# Reshaping a minibinder for a glycosyltransferase surface

A phenylalanine on a helix near the target's C-terminus sits amid aliphatic side chains, with charged residues around them. The target is a glycosyl transferases group 1 family protein from Gammaproteobacteria, and the binder is a helical miniprotein of 63 residues. Every structure and every effect on binding here is computed, not measured.

Target sequence: MQQSHFDVKTYVKKNIIIFLGRLESVKRGWLFCEIAKRMPQYEFYVLGQTFREESKNNEIMKRYQNIDNLHFAGHVEGSEKEKFLKDAKLLINTSIHEALPISFLEALSFGTLLVSNRNPEELTSKFGIHVGDVLGDGFEKVHLYVEAIESLMENEEQRQLLAIQARKYIEEYHNVADFTKKLRNILFHEVKF

Starting binder: MSWEETYKEGTAIFRRRAAGMNGAERRAFKARIVNLIETDYPWLLGSELTIDFIRELREIADA

Structure prediction before any mutation:
């Protein structure tokens, strides 16, 4: 069943910024935490498991446990994940490597814009700000993410226009409902082996 | 429905249908699904969720 009641043109998003995915070393979750520390005016949520390769992630993440505007919400799915995507203005990606993260498509489908050092299919530059290469641990480049976030958050009219455009783009070119329908046709009804 | 939910549903249905098939039929069934992705949704091939989905189908087909 489609979530047809969400309308990106009329839904009032909150000053919420999200990180969506696991806190693995390749994702560099510490950069999201450093950004949150510098921007106490916004609420930052980590949406994903914090423990997979425990020793290194735990050592780095200990620094960030008591930042008032930084929330570790854990794994989210279903309606809870949808609520975060509806409410959030930005998704931040800090990964060393990404091909095309599904989280980008999910965010853009709810009008949540992107700030990232990655630019697959030019989605980040089209519907957010591509901050350029951020190599290594990235600590010396945190200001690039902060500047990009400020730019998008302080221009509400432009952000909203991009959000509308982002949702239309995803509905046209990366529609999960279209894929689900075609997959089900193979799985259930239209099968020639 | 999310991408994650779509893939979980797809694996469950594939497994159920594949249980009544021989090896050649299972591989052909998997191949139709992979062909859908490669032909109409090639941008999914870089996604970890999609890679995991295809791997799960291969494991079922080769079991």
């Amino acid at each position: 069943m489609q979530q047809s009641h969400f309308d990106v043109k009329t839904y009032v998003k909150k000053n919420i910024i999200i990180f969506l995915g696991r806190l693995e070393s390749v994702k560099r979750g510490w950069l999201f935490c450093e950004i949150a520390k510098r921007m106490p005016q916004y609420e930052f949520y980590v949406l994903g498991q914090t423990f997979r390769e425990e020793s290194k992630n735990n050592e780095i993440m200990k620094r960030y446990q008591n930042i008032d505007n930084l929330h570790f919400a854990g794994h989210v799915e279903g309606s809870e994940k949808e609520k975060f995507l509806k409410d959030a203005k930005l998704l931040i990606n800090t990964s060393i490597h990404e091909a095309l993260p599904i989280s980008f498509l999910e965010a853009l489908s709810f009008g949540t814009l992107l700030v990232s050092n990655r630019n697959p299919e030019e989605l980040t530059s089209k519907f957010g700000i591509h901050v350029g290469d951020v190599l290594g641990d990235g600590f010396e480049k945190v200001h690039l993410y902060v500047e990009a976030i400020e730019s998008l958050m302080e221009n509400e009219e432009q952000r909203q226009l991009l959000a509308i455009q982002a949702r239309k783009y995803i509905e046209e070119y990366h529609n999960v409902a279209d894929f689900t329908k075609k997959l089900r046709n193979i799985l259930f009804h239209e099968v020639k082996f | 429905m999310s991408w994650e939910e779509t893939y979980k549903e797809g694996t469950a249905i594939f497994r159920r249908r594949a249980a009544g098939m021989n090896g050649a039929e299972r591989r052909a069934f998997k191949a139709r699904i992979v062909n859908l992705i490669e032909t109409d949704y090639p941008w999914l091939l870089g996604s970890e969720l999609t890679i995991d989905f295809i791997r799960e189908l291969r494991e079922i087909a080769d079991a």

That phenylalanine is F179. Each variant is compared with the baseline, the best design so far, and replacements always refer to the binder.

## D40E

The binder's D40, in helix 2, forms a salt bridge with the target's K182. Does a longer acid make a difference?

The variant is predicted to bind more tightly, and E40 enters the baseline. The salt bridge remains, so the extra methylene may simply let the charges meet more comfortably.

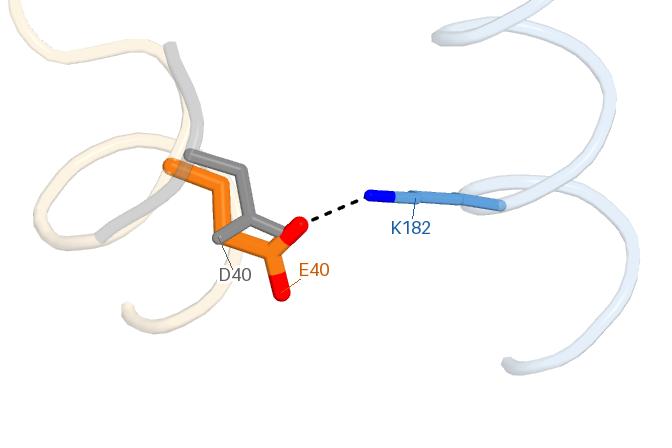
D40E beside K182, with the old side chain gray, the new one orange and target residues blue. Here and below, any dashes link polar atoms that lie close in one sampled model; the text follows the consensus of the predictions, so the two can differ.

## A24L + L44I

A24, in helix 2, has no lasting target contact, while the loop residue L44 rests against the target's F179. What follows from enlarging one and rebranching the other?

This pair scores below the baseline. L24 still makes no steady contact, and I44 trades F179 for the target's I102. That trade may be the cost, though neither replacement is tested alone.

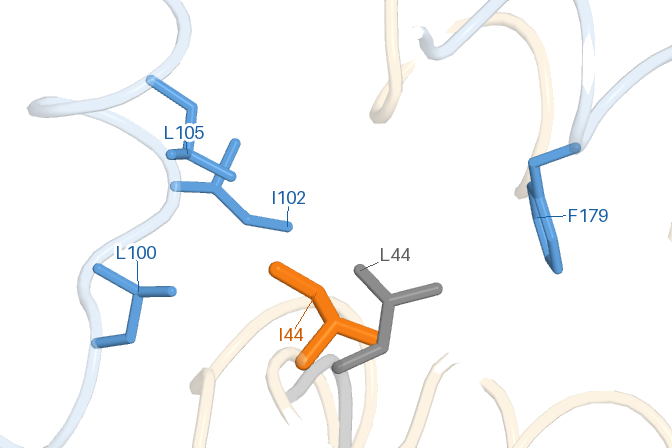
L44I with target residues L100, I102, L105 and F179.

## W3L + W43Q

W3, in helix 1, lies against the target's I102, V176 and F179, and the loop residue W43 covers its L100, L105 and H174. Can smaller side chains do these jobs?

The variant is far inferior by the score. L3 loses I102, and Q43 only grazes the target's N175. Removing both rings probably leaves hydrophobic surface poorly covered.

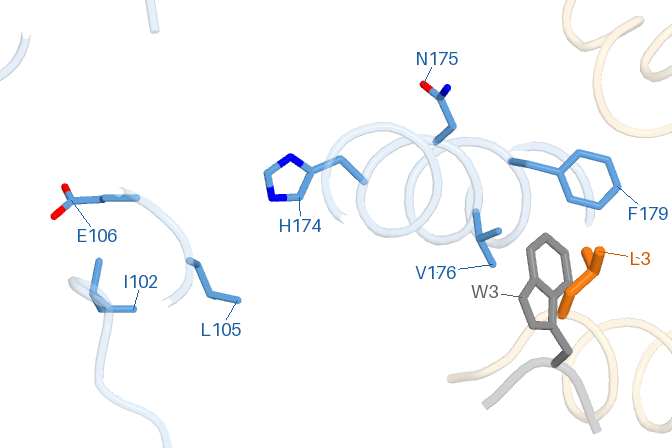
W3L with target residues including I102, V176 and F179.

## S47H + E48M

The loop residue S47 touches the target's I102, and E48, in helix 3, lies near its like-charged E24. What if the serine grows and the charge goes?

Predicted binding is much weaker. H47 reaches the target's L100, I102 and L105, and M48 finds no steady partner. The binder's W43 loses L100, so the histidine may be crowding it.

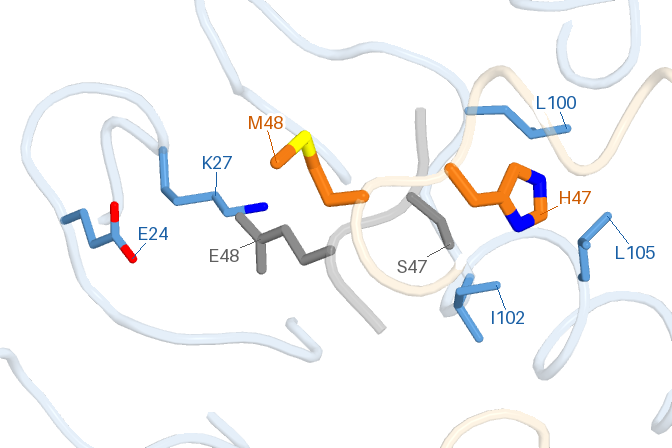
S47H + E48M with target residues E24, K27, L100, I102 and L105.

## W3Y + W43Y

W3 meets the target's I102, V176 and F179, and W43 its L100, L105 and H174. How do tyrosines compare?

The score is essentially unchanged, and the baseline stays. Both tyrosines keep those partners, while Y3 adds L105 and a hydrogen bond to the H174 backbone. A smaller aromatic ring apparently covers enough.

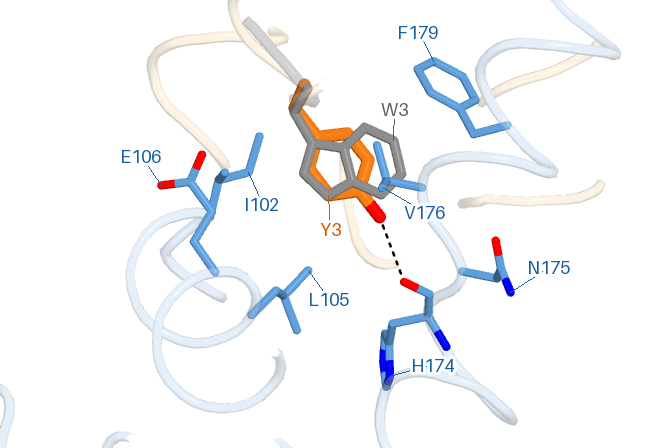
W3Y with target residues including I102, L105, H174 and F179.

## W3S + W43L

The same tryptophans, W3 beside the target's F179 and W43 beside its L100, now become serine and leucine. Will that combination serve?

It scores far below the baseline. S3 hardly reaches V176, and L43 moves to the target's Y169. Together with the other pairs, this suggests that at least one of these positions needs a ring.

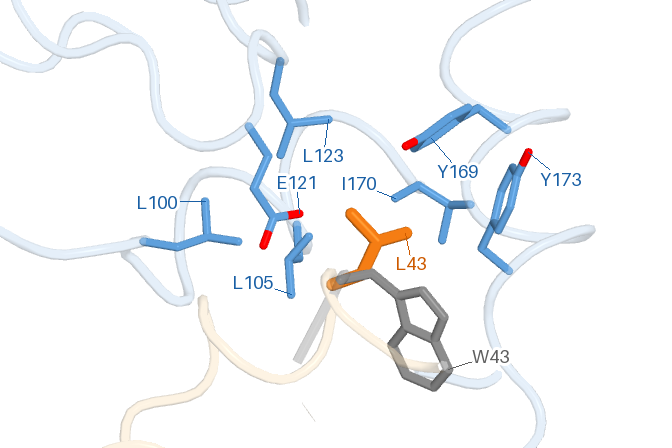
W43L with target residues including L100, L105 and Y169, the old binder laid onto the new pose.

## S2L + I13R

S2, just before helix 1, only brushes the target's V176, while I13, within that helix, lies on its L187 and F188. What do leucine and arginine bring?

The variant is superior by the score, and both replacements join the baseline. L2 nestles against the target's K81, E82, E106 and F110, and R13 keeps the isoleucine's partners. The binder's W3 and E4 gain backbone hydrogen bonds to E106. The new contacts point toward an anchored N-terminus, although the leucine's share is not isolated.

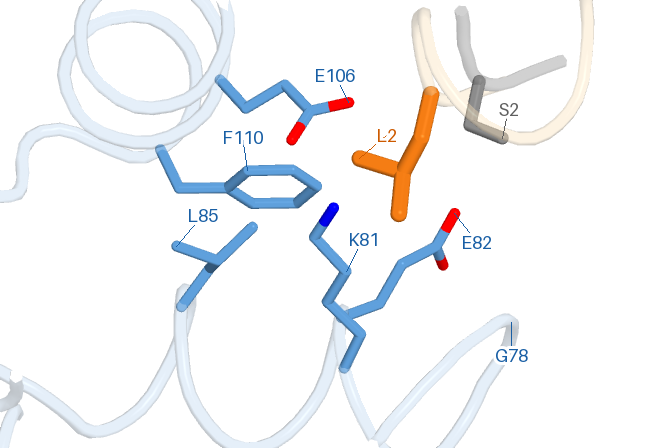
S2L with target residues including K81, E82, E106 and F110.

## F29H

F29, in helix 2, contacts the target's I186, L187, V191 and F193. Does a smaller, polar ring matter here?

The variant scores level with the baseline and is not kept. H29 retains only V191, suggesting that this edge tolerates looser packing.

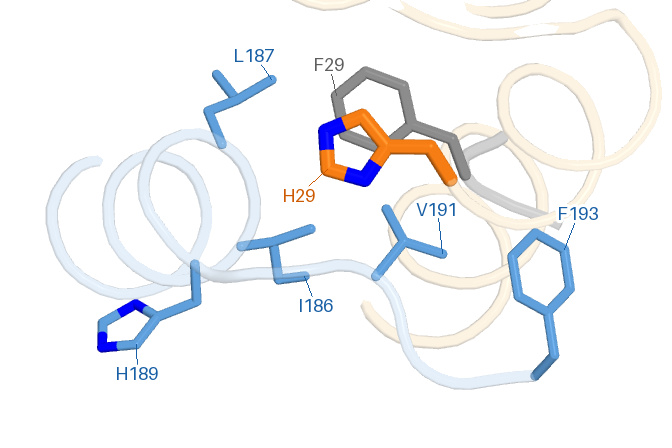
F29H with target residues including I186, L187, V191 and F193.

## W43Y

W43 still covers the target's L100, L105 and H174. What does tyrosine do on its own?

Predicted binding is about the same, so tryptophan stays. Y43 meets the same residues, and either ring seems to suit this patch.

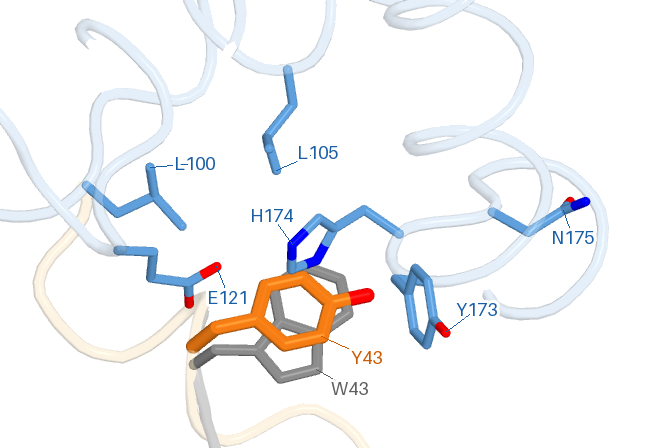
W43Y with target residues including L100, L105 and H174.

## W3Y + E4D

W3 now contacts the target's I102, L105, E106, V176 and F179. Beside it, E4 pairs with the target's K81 and bonds through its backbone to E106. Are these conservative replacements interchangeable with the originals?

The variant is predicted to bind more weakly. Y3 keeps the tryptophan's partners. D4 holds K81 but loses the backbone bond and sits near the target's acidic E77 and E106. Since Y3 was tolerated in an earlier pair, the shorter acid is the likelier cause.

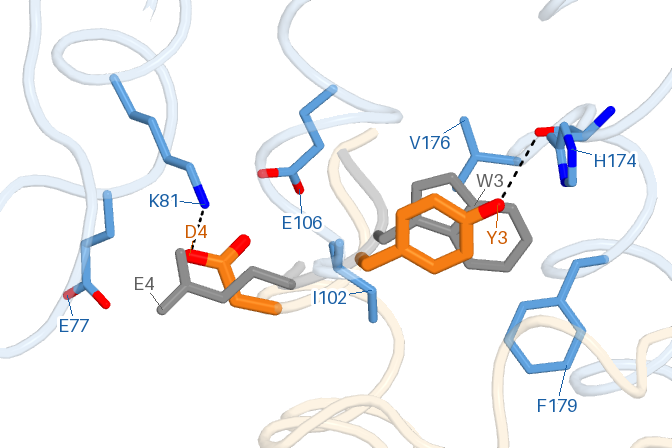
W3Y + E4D with target residues including E77, K81, E106 and F179.

## E4K

E4 has its salt bridge to the target's K81 and its backbone bond to E106. With target acids nearby, how does a positive charge fare?

It is inferior by the score. K4 loses both interactions and only skims H75, E77 and E106. This position seems to need glutamate's charge and reach together.

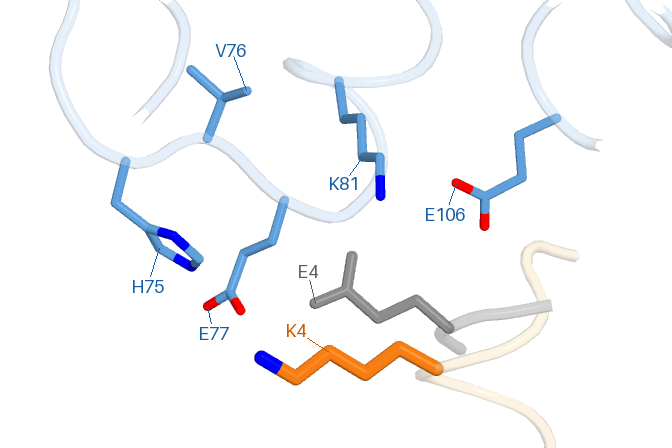
E4K with target residues including H75, E77, K81 and E106.

## E5I

E5, in helix 1, lies against the target's G78 and hydrogen bonds to its backbone, but is close to the like-charged E77. What happens with a nonpolar side chain?

The score falls far below the baseline. I5 scarcely touches G78, and the binder's E4 loses its backbone bond to E106. The polar contact probably helps seat the start of the helix, outweighing any repulsion.

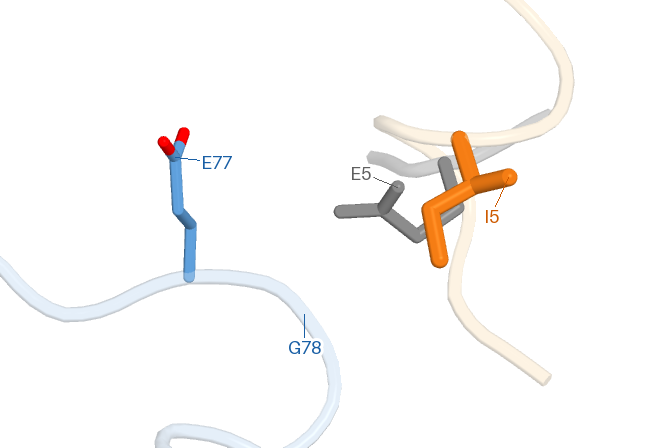
E5I with target residues E77 and G78.

## W3F + R13E

W3 spans the target's I102, L105, E106, V176 and F179, and R13 lies on its L187 and F188. How do a plain phenyl ring and a reversed charge perform?

The pair is predicted to bind much more weakly. F3 loses L105 and E106, and the binder's E4 loses its E106 bond, while E13 keeps the arginine's partners. The N-terminus may have loosened, but the charge reversal could also contribute.

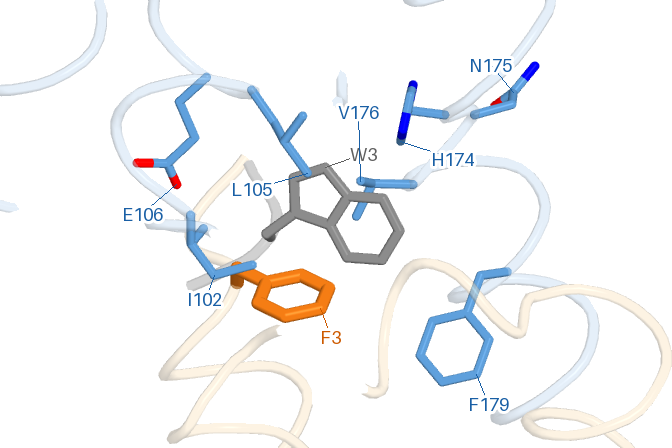
W3F with target residues including I102, L105, E106 and F179.

## M1F + L2A

M1 makes only glancing contacts, while L2 sits against the target's K81, E82, E106 and F110. Can the bulk move one position earlier?

This variant scores below the baseline. F1 occupies much of the leucine's site, and A2 shifts to the target's V176. The backbone bonds from W3 and E4 to E106 vanish, suggesting that filling the site from position 1 misaligns the chain.

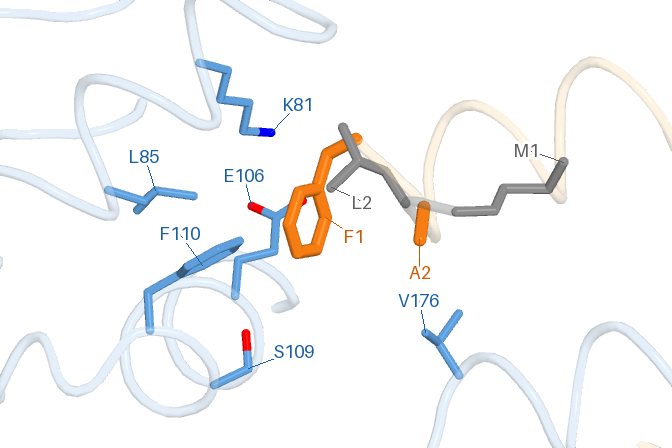
M1F + L2A with target residues including K81, E106, F110 and V176, the old binder laid onto the new pose.

## L36M

L36, in helix 2, fits among the target's F179, K182, L183 and I186. Does an unbranched side chain change things?

The score barely moves, and leucine stays. M36 has the same neighbors, so similar hydrophobic bulk appears sufficient.

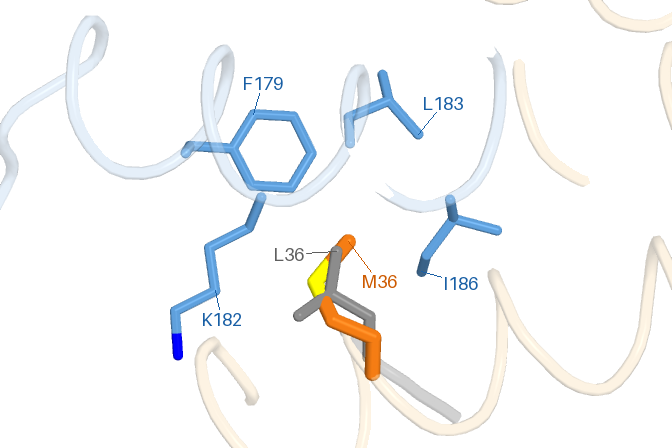
L36M with target residues F179, K182, L183 and I186.

## W43Y + E48D

W43 covers the target's L100, L105 and H174, and E48 now forms a salt bridge with its K27, near E24. What if both shrink a little?

The variant is on a par with the baseline and is set aside. Both new residues preserve these contacts, which plausibly explains the tie.

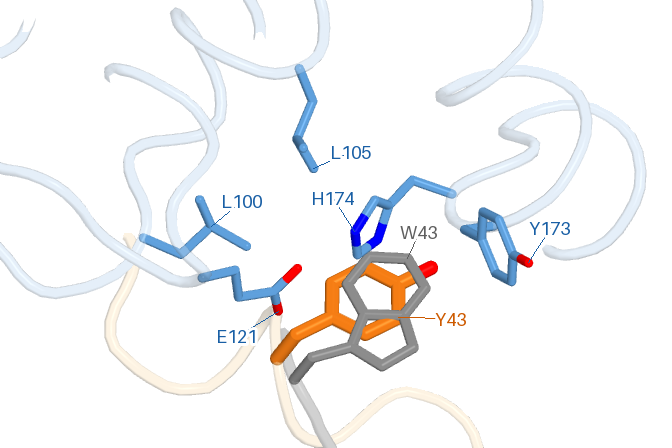
W43Y with target residues including L100, L105 and H174.

## E48D + I51V

E48 pairs with the target's K27, while I51, also in helix 3, has no regular target partner. Does shortening both register?

Predicted binding is comparable, and the baseline stands. D48 still reaches K27, and V51 stays out of contact. Acid length seems to matter little here.

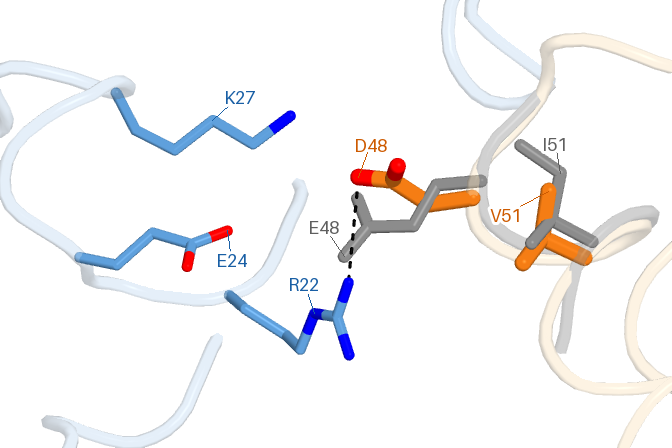
E48D + I51V with target residues R22, E24 and K27.

## R17E

R17, in helix 1, hydrogen bonds to the backbone of the target's L187. What does reversing its charge do?

The variant scores about the same and is not adopted. E17 loses the bond and only brushes L187, so that bond probably contributes little.

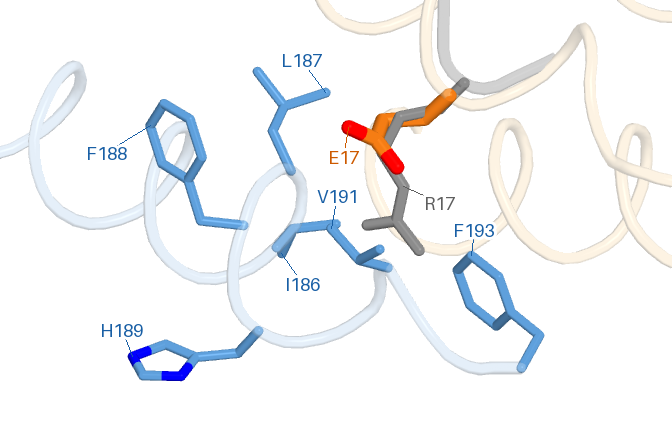
R17E with target residues including L187, F188 and F193.

## What this target wants

The best design carries S2L + I13R + D40E. It is far superior to the start by the score, and its interface is predicted with confidence.

Final binder: MLWEETYKEGTARFRRRAAGMNGAERRAFKARIVNLIETEYPWLLGSELTIDFIRELREIADA

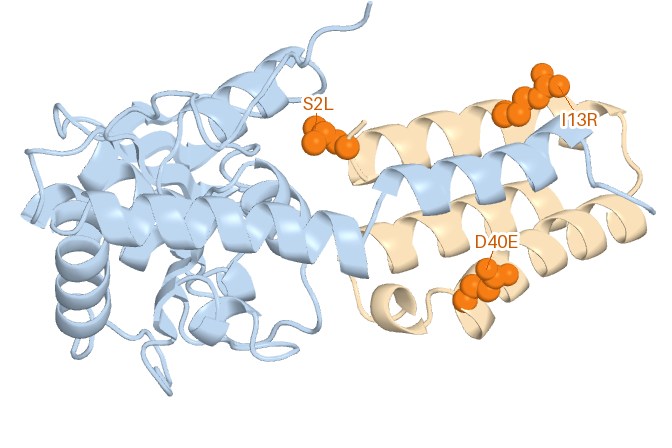
The final complex, with the target pale blue, the binder pale orange and side chains that differ from the start as orange spheres.

The predictions favor hydrophobic coverage of the target's F179 and the nearby I102, L105 and L183. That means tryptophan at binder position 3, with tyrosine a possible alternative, tryptophan or tyrosine at 43, and leucine or methionine at 36. Positions 44 and 47 are best left as leucine and serine, though each changed only within a pair.

They also favor a well-seated N-terminus: leucine at 2 against the target's F110, glutamate at 4 for K81, and glutamate at 5 for G78, with the binder's backbone bonded to E106. Arginine at 13 accompanies the leucine, its own contribution unresolved. At 40, glutamate is preferred to aspartate opposite K182, whereas positions 17, 29, 48 and 51 tolerate the replacements tried.

The changes to avoid, by these predictions, are removing both aromatic rings at 3 and 43, putting lysine at 4 or isoleucine at 5, and shifting the hydrophobic anchor from position 2 to position 1.